# Designing an antibody Fv against vitellogenin-1

This site on Caenorhabditis elegans vitellogenin-1 (vit-1), a yolk protein precursor, mixes nonpolar side chains with many lysines and carboxylates. A binder has to cover the nonpolar surface without burying charged groups that have no partner.

Target sequence: SVCKVQKNQIRTFDDVLYNTPLTTCYSLIAKDCSEEPTFAVLSKKTEKNSEEMIIKVIRGEQEIVAQLQNEEIRVKVDGKKILSEDYSAHQIERLGESDIVIELPEGEVRFDGYTIKTQLPSYSRKNQLCGLCGNNDDESTNEFYTSDNTETKDIEEFHRSYLLKNEECE

Starting Fv: VH: EVQLVQSGAEVKKPGSSVKVSCKASGGTFSNYAISWVRQAPGQGLEWMGVIIPIFGTANYAQKFQGRVTITADESTSTAYMELSSLRSEDTAVYYCARGKYRGSYFDYWGQGTLVTVSS VL: NFMLTQPHSVSESPGKTVTISCTRSSGSIASYYVQWYQQRPGSAPTTVIYEDNQRPSGVPDRFSGSIDSSSNSASLTISGLKTEDEADYYCQSYDSSNHWVVFGGGTKLTVL

Backbone model:
Amino acid sequence: SVCKVQKNQIRTFDDVLYNTPLTTCYSLIAKDCSEEPTFAVLSKKTEKNSEEMIIKVIRGEQEIVAQLQNEEIRVKVDGKKILSEDYSAHQIERLGESDIVIELPEGEVRFDGYTIKTQLPSYSRKNQLCGLCGNNDDESTNEFYTSDNTETKDIEEFHRSYLLKNEECE
Amino acid sequence: EVQLVQSGAEVKKPGSSVKVSCKASGGTFSNYAISWVRQAPGQGLEWMGVIIPIFGTANYAQKFQGRVTITADESTSTAYMELSSLRSEDTAVYYCARGKYRGSYFDYWGQGTLVTVSS
Amino acid sequence: NFMLTQPHSVSESPGKTVTISCTRSSGSIASYYVQWYQQRPGSAPTTVIYEDNQRPSGVPDRFSGSIDSSSNSASLTISGLKTEDEADYYCQSYDSSNHWVVFGGGTKLTVL
């Protein structure tokens, strides 16, 4: 299953398309919400009116942050900038100057500054995935559940339940 | 220690198909990219395609699109390459090769499988 | 799609240094990693250089790799040549199309 985020839209793991109001605050895109989480994918806009995003991937004890700078993807691991020759040591693959793949325990995340594709196995994990990409449960119906598994039709309410708001963003 | 062990040599007639296996041992399989590379007698290396077993999706070189199928079985740690509509110019040694992910270097190679296509 | 061009053959005496070139026909050689593989007759290839200039464990430091953006080429340099270095050598890189992996044509190294 693939979840795609671009142009203020999300196509979920279960192929549901909706508009999402991403902000300059990080939002939770997809996360292993089991009792022992193995990964999380977060994103924010670089600026309020931009389609360009910054991605943060938490994988085990590592935090990987990537964004475009001067038409080239720049990557930090635990806050340290790394060069493309060191990407493989961090299970990162460079596909082009502006396109990377970050390995997950059971999947991958592809990012080019404007599009985030999170690919996970298509099997269902009951109540184990959460975030704006939905729960990957093979339902063809509405997948807008807040973190407490409450269904909503309000996109703002859904997004707000996964927003990491703080003093440095809006 | 990781090893890639391929199935044995095969002799095939034009128009038939061949399926070569590549079994991984000594390491994890599912998060790696498995590529197939062939080498005709006296010729260089030619990349055919790749699969990442955990995602199940294969990508093929354009030259082989429509004739090659690459698959994987995670339960047996085995990848397969099937080439159909065989011709005499398909006579080659077929290698599997492992990378840590798509686009990485190949850190391990199989021993090769000679496929001979003759009438 | 692009090509990686290598000399057909090179030769040099034991103890000397040889450089094998790998020139990219389109796009920048520096945009993607270059690997180098050694293949002895009857054997599978093995990696001698990965990610432009890195050596796998067990590969002697007399093998080195480099990139020259001005000539749009990669080079494999083998110093202190030994007769056991006699083999075919292939460079390999990537493109951004649906053809992910591209090999050079190969270079036969003869140690006289």

All structures and outcomes here come from modelling the complex and scoring its interface, not from measurement. HC and LC mark the binder's heavy and light chains, numbered sequentially rather than by an antibody scheme. Each mutant is made from, and compared with, the best design so far.

## LC N98T and LC W100Y

Both substitutions lie in CDR-L3, replacing an amide with a branched alcohol and an indole with a phenol. The starting design has no reliably predicted placement, so the old residues have no assignable contacts.

The mutant scores just as poorly as the start and is set aside. Its placement is also unresolved.

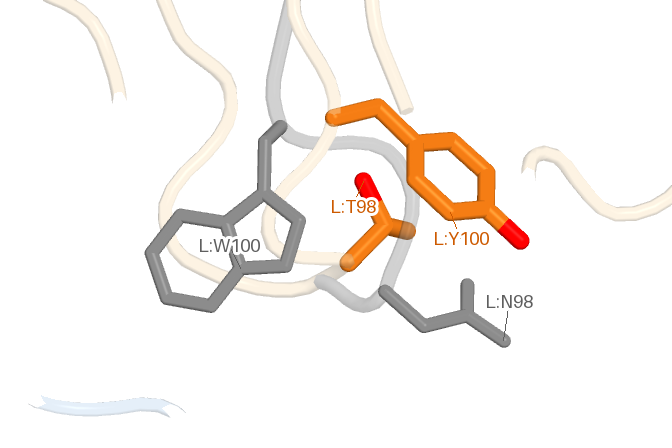
LC N98T and LC W100Y, with the old binder overlaid on the new pose, old side chains gray and new ones orange; target residues, blue in close-ups, are too distant to appear. Each close-up shows one of several predicted models, with close polar atoms joined by dashes; only those that persist from model to model count as bonds in the text.

## HC G103Y

This substitution puts a large aromatic side chain on a flexible CDR-H3 glycine whose contacts are unknown.

The result is a large predicted gain, and the mutant becomes the best design so far. The Fv now has a defined placement, in which HC Y103 only grazes target E61 and D78. So little contact hardly explains the gain; replacing glycine may instead restrict the loop's shape usefully in this background.

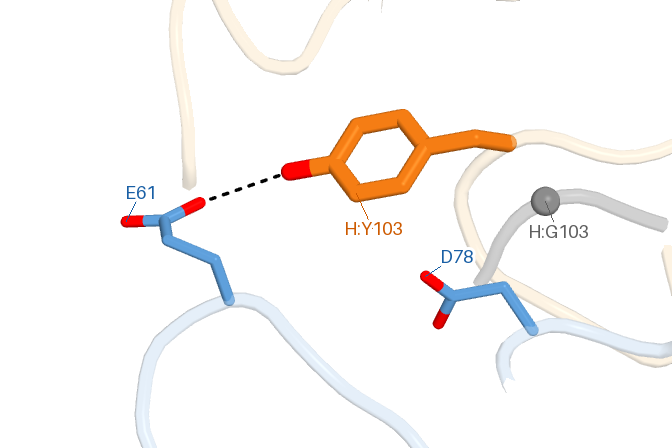
HC G103Y beside target E61 and D78, with the old binder overlaid on the new pose.

## HC Y103G, LC S31D and LC N98T

HC Y103, lightly touching target E61 and D78, reverts to glycine. LC S31 in CDR-L1, whose backbone hydrogen-bonds to target K80, becomes aspartate, and LC N98, with no lasting contact, becomes threonine.

The predicted effect is strongly negative, and the mutant is dropped. The model can no longer place the Fv reliably. Undoing the preceding gain is a plausible cause, though the substitutions are not separated.

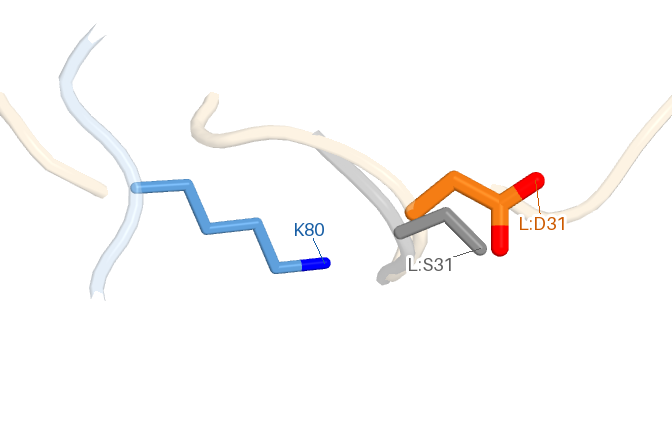
LC S31D shown with target K80.

## HC V50G, HC Y103G and LC N98T

The same reversion and LC N98T now accompany removal of the HC V50 side chain in CDR-H2. Of the old residues, only HC Y103 reaches the target, brushing E61 and D78.

This mutant is far inferior by the score and is not kept. Its placement is again unresolved, which casts suspicion on the substitutions shared with the previous mutant.

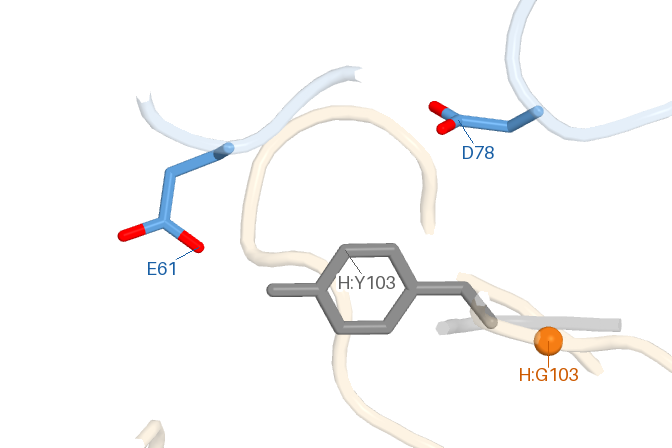
HC Y103G shown with target E61 and D78.

## LC N98T

Here the CDR-L3 substitution is made alone, at an asparagine that makes no persistent target contact.

The predicted effect is probably negative, so the asparagine stays. LC T98 does not engage the target either, but HC I54 loses its packing against target L42. Any cost therefore seems indirect and may depend on the surrounding sequence.

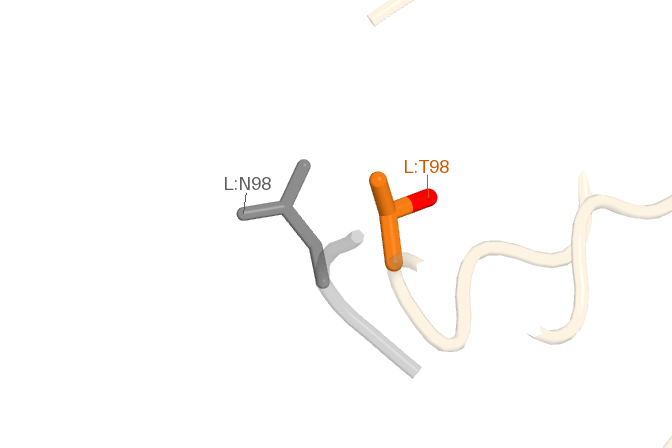
LC N98T, with no target residue near enough to draw.

## HC Y103G, LC N98T and LC H99R

LC H99 in CDR-L3, which rests against target E61, becomes arginine. Alongside it, HC Y103 gives up the ring that grazes target E61 and D78, and the noncontacting LC N98 becomes threonine.

The calculation probably disfavors this mutant, and it is not adopted. Arginine could in principle pair with a glutamate, but no dependable placement emerges to support that idea.

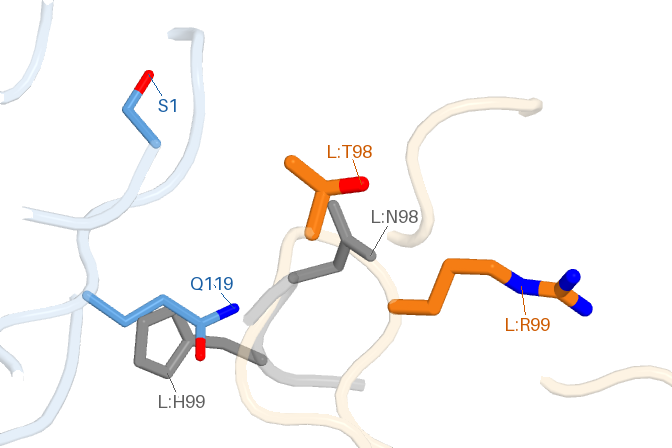
LC H99R and LC N98T with target S1 and Q119, the old binder overlaid on the new pose.

## HC Y103G, HC Y105A, HC Y108I and LC Y32N

Four tyrosines are replaced. In CDR-H3, HC Y103 skims target E61 and D78, while HC Y105 and Y108 have no stable contacts. LC Y32 in CDR-L1 just reaches target K80.

The mutant is superior by the score, and all four substitutions carry forward. The new HC residues make no consistent contacts, and LC N32 still only grazes target K80. Elsewhere, LC Y94 now packs against target D78, and HC N31 bonds to target K56 through its side chain instead of its backbone. Packing is lost between HC I54 and target L42, and between HC Y101 and target E63.

Tyrosine at HC 103 is thus dispensable in this background. Reduced bulk may let the loops settle differently, but no single substitution can take the credit.

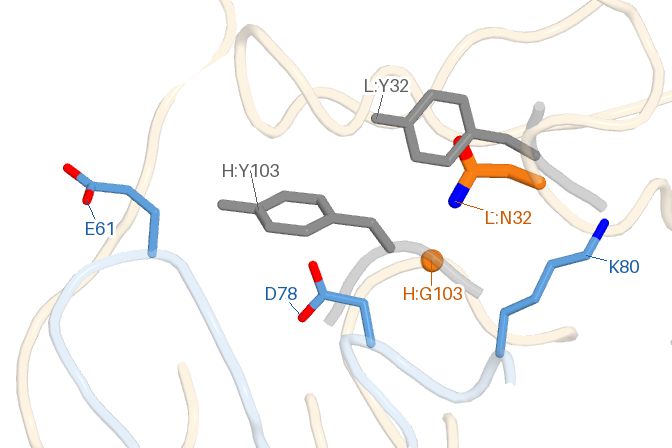
LC Y32N and HC Y103G with target E61, D78 and K80.

## HC V50A, LC Q54E and LC N98T

These substitutions shorten a CDR-H2 valine, add a negative charge to CDR-L2 and place threonine in CDR-L3. None of the old residues holds a target contact.

A large predicted loss follows, and the mutant is discarded. LC T98 brushes target E61, and hydrogen bonds form from HC Y32 to target E168 and from the LC S31 backbone to target K80. However, HC I52 leaves target I58, HC N31 loses its bond to target K56, and HC R102 loses its bond to the target G60 backbone. This suggests an indirect shift in how the Fv sits.

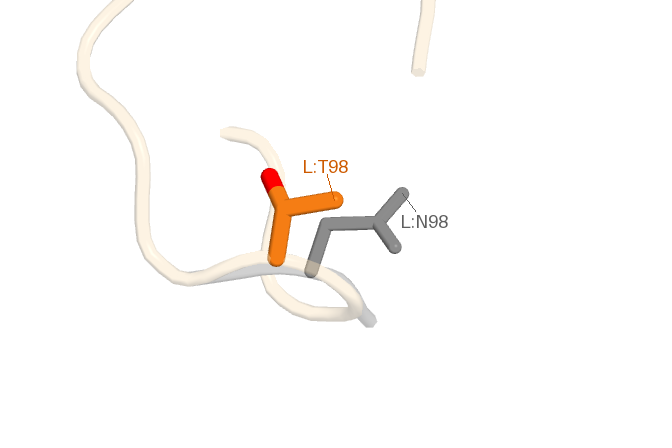
LC N98T, with no target residue within drawing range.

## HC F55T, HC T57Y and HC R102K

In CDR-H2, HC F55 lies against target P37, T38, F39, I58 and G60, with its backbone bonded to target K31, while HC T57 grazes target P37. In CDR-H3, HC R102 packs against target E61, hydrogen-bonds to the target G60 and E61 backbones, and holds target E63 through a salt bridge and its own backbone.

The calculation strongly disfavors the mutant, so the old residues stay. HC T55 retains only target I58, HC Y57 meets target G60 and E61, and HC K102 keeps only the bond to the target E61 backbone. HC I52 and I54 lose target I58 and L28, respectively, and HC N31 returns to a backbone bond with target K56. New contacts join HC T28 to target K165 and HC I54 to target K31.

Threonine probably cannot cover the surface that a phenyl ring does, and lysine lacks arginine's spread of hydrogen-bond donors. Either change could contribute, as could the added tyrosine.

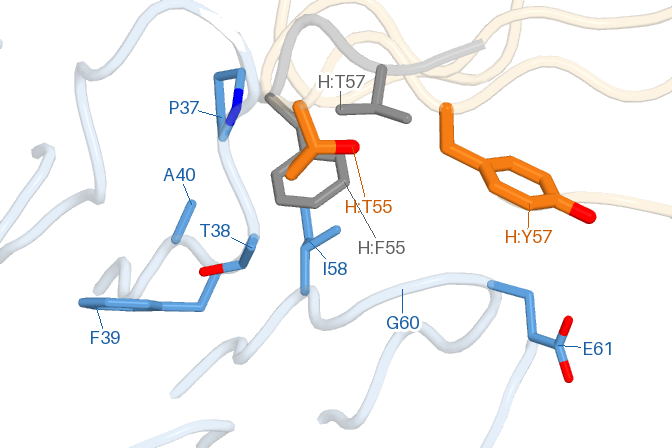
HC F55T and HC T57Y with target P37, T38, F39, A40, I58, G60 and E61.

## HC S35N, HC V50G and LC N98T

HC S35 in CDR-H1 grows to asparagine, HC V50 loses its side chain, and LC N98 becomes threonine. None is in sustained contact with the target beforehand.

The predicted effect is negative, leaving the best design so far unchanged. The new residues also stay unengaged, yet HC I52 loses target I58, and the hydrogen bonds from HC N31 to target K56 and HC R102 to target G60 disappear. The same losses accompany the mutant containing HC V50A, again suggesting altered loop support.

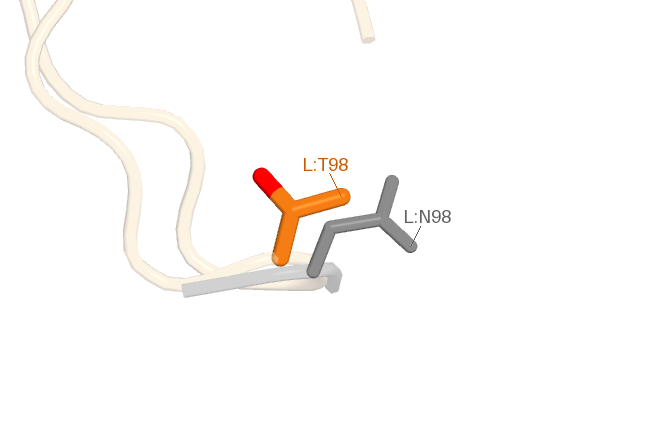
LC N98T, with the target too distant to be drawn.

## HC N31D, HC V50G, HC G99S, LC N32H and LC N98T

HC N31 in CDR-H1 hydrogen-bonds to target K56 and packs against target L164, while LC N32 lightly touches target K80. HC V50, LC N98 and the CDR-H3 residue HC G99 have no regular target partners.

Together the substitutions give a predicted gain, and all five are kept. HC D31 stays against target L164 and bonds to target K56 through its backbone. LC H32 bonds to the target D78 backbone and lies against target K80, LC T98 grazes target E61, and HC G50 and S99 remain unengaged. HC S30, I54 and Y101 gain packing with target L164, L42 and E63, respectively. HC Y101 leaves target D78, and HC K100 loses a salt bridge to target E168.

Aspartate may suit the nearby lysine, and histidine offers more packing surface than asparagine, but neither is tested alone. HC V50G and LC N98T, previously seen in rejected mutants, are at least tolerated here.

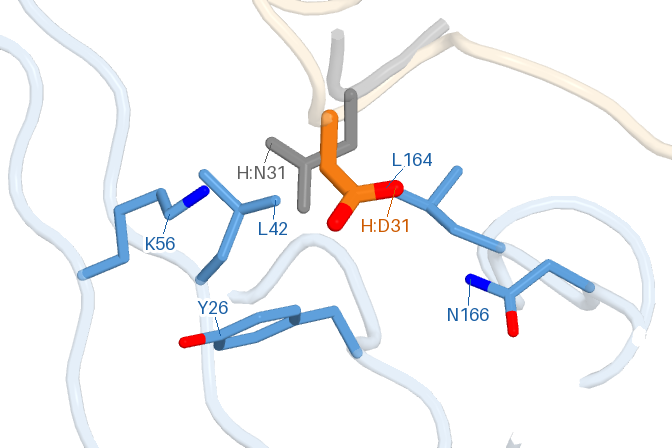
HC N31D with target Y26, L42, K56, L164 and N166.

## LC W100V and LC V102I

One CDR-L3 side chain shrinks considerably and another grows slightly. Neither old residue maintains a target contact.

The predicted effect is about neutral, and the pair is not adopted. The new residues also sit outside the interface, and added packing between HC Y32 and target E168 brings no evident benefit.

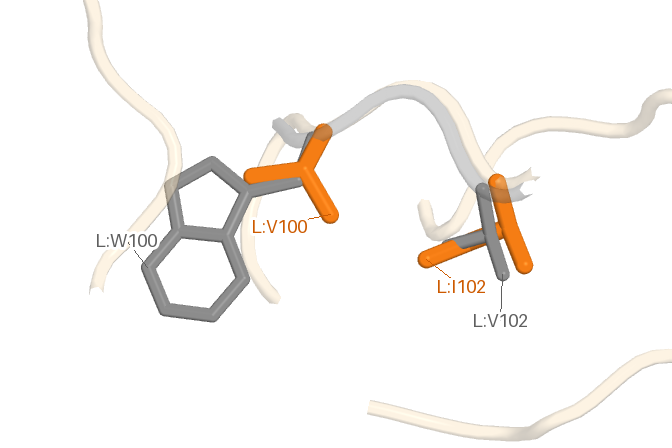
LC W100V and LC V102I, with no target residue close enough to show.

## HC S99T and LC H32N

The noncontacting HC S99 gains a methyl group. LC H32, which bonds to the target D78 backbone and rests on target K80, returns to asparagine.

The score is roughly level, so the best design so far stands. LC N32 only brushes target K80, and HC Y101 loses its packing with target E63. The histidine's extra contacts therefore appear nonessential, unless the threonine compensates.

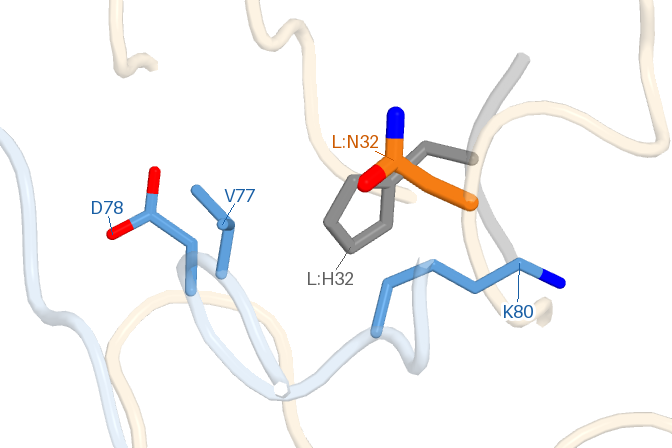
LC H32N with target V77, D78 and K80.

## LC W100V

LC W100, which has no persistent target partner, is now replaced on its own.

The calculation shows no clear preference, and the tryptophan stays. Valine makes no lasting contact either, suggesting that this position contributes little to the interface.

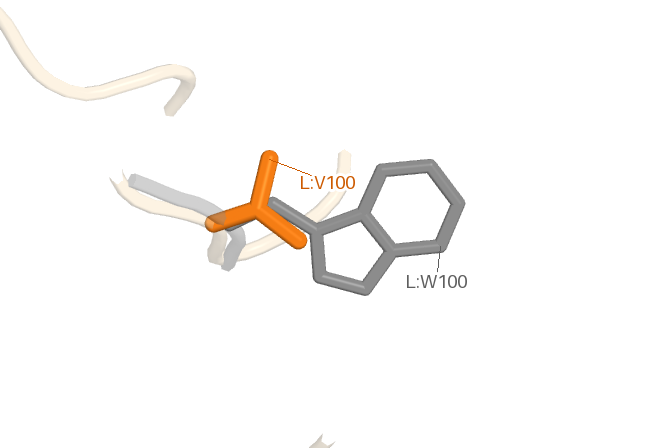
LC W100V, with no target residue near enough to appear.

## The overall best design

Final Fv: VH: EVQLVQSGAEVKKPGSSVKVSCKASGGTFSDYAISWVRQAPGQGLEWMGGIIPIFGTANYAQKFQGRVTITADESTSTAYMELSSLRSEDTAVYYCARSKYRGSAFDIWGQGTLVTVSS VL: NFMLTQPHSVSESPGKTVTISCTRSSGSIASHYVQWYQQRPGSAPTTVIYEDNQRPSGVPDRFSGSIDSSSNSASLTISGLKTEDEADYYCQSYDSSTHWVVFGGGTKLTVL

This design carries HC N31D, V50G, G99S, Y105A and Y108I, with LC Y32H and N98T. It is far superior to the start by the score, and its interface is predicted with confidence.

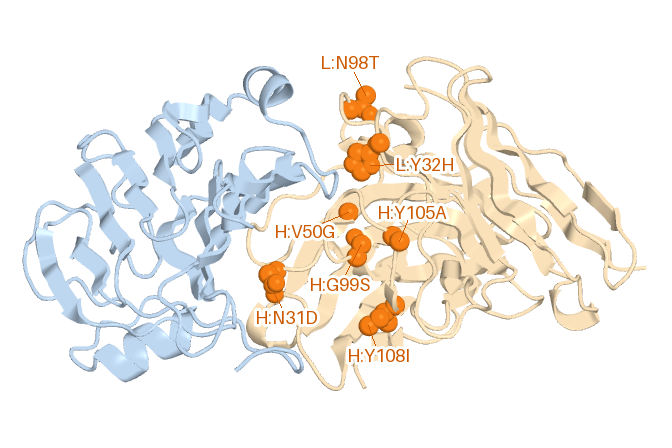
The final complex, with the target pale blue, the binder pale orange and side chains that differ from the start as orange spheres.

## What this target wants from a binder

The predictions favor a nonpolar CDR-H2. HC I52 covers target I58, HC I54 meets target L28, L42 and L164, and the aromatic HC F55 spans target P37, T38, F39, I58 and G60. In CDR-H3, the favored design has an aromatic HC Y101 across target E63, V65, K76 and G79, arginine at HC 102 bonding to target E61 and E63, and a backbone bond from HC G103 to target D78.

Small polar residues suit CDR-H1, where HC T28, S30 and D31 together engage target K56, L164 and K165. Polar rings suit the LC side, with LC Y33 and Y94 along target D78 to K80, and LC H99 at target E61 and Q62. LC 32 and LC 100 appear more permissive.

The predictions argue against replacing HC F55, T57 and R102 together, and against combinations that pull HC I52 off target I58. They also caution against assuming that noncontacting positions are free to change, since such substitutions accompany both gains and losses and need judging in each new background.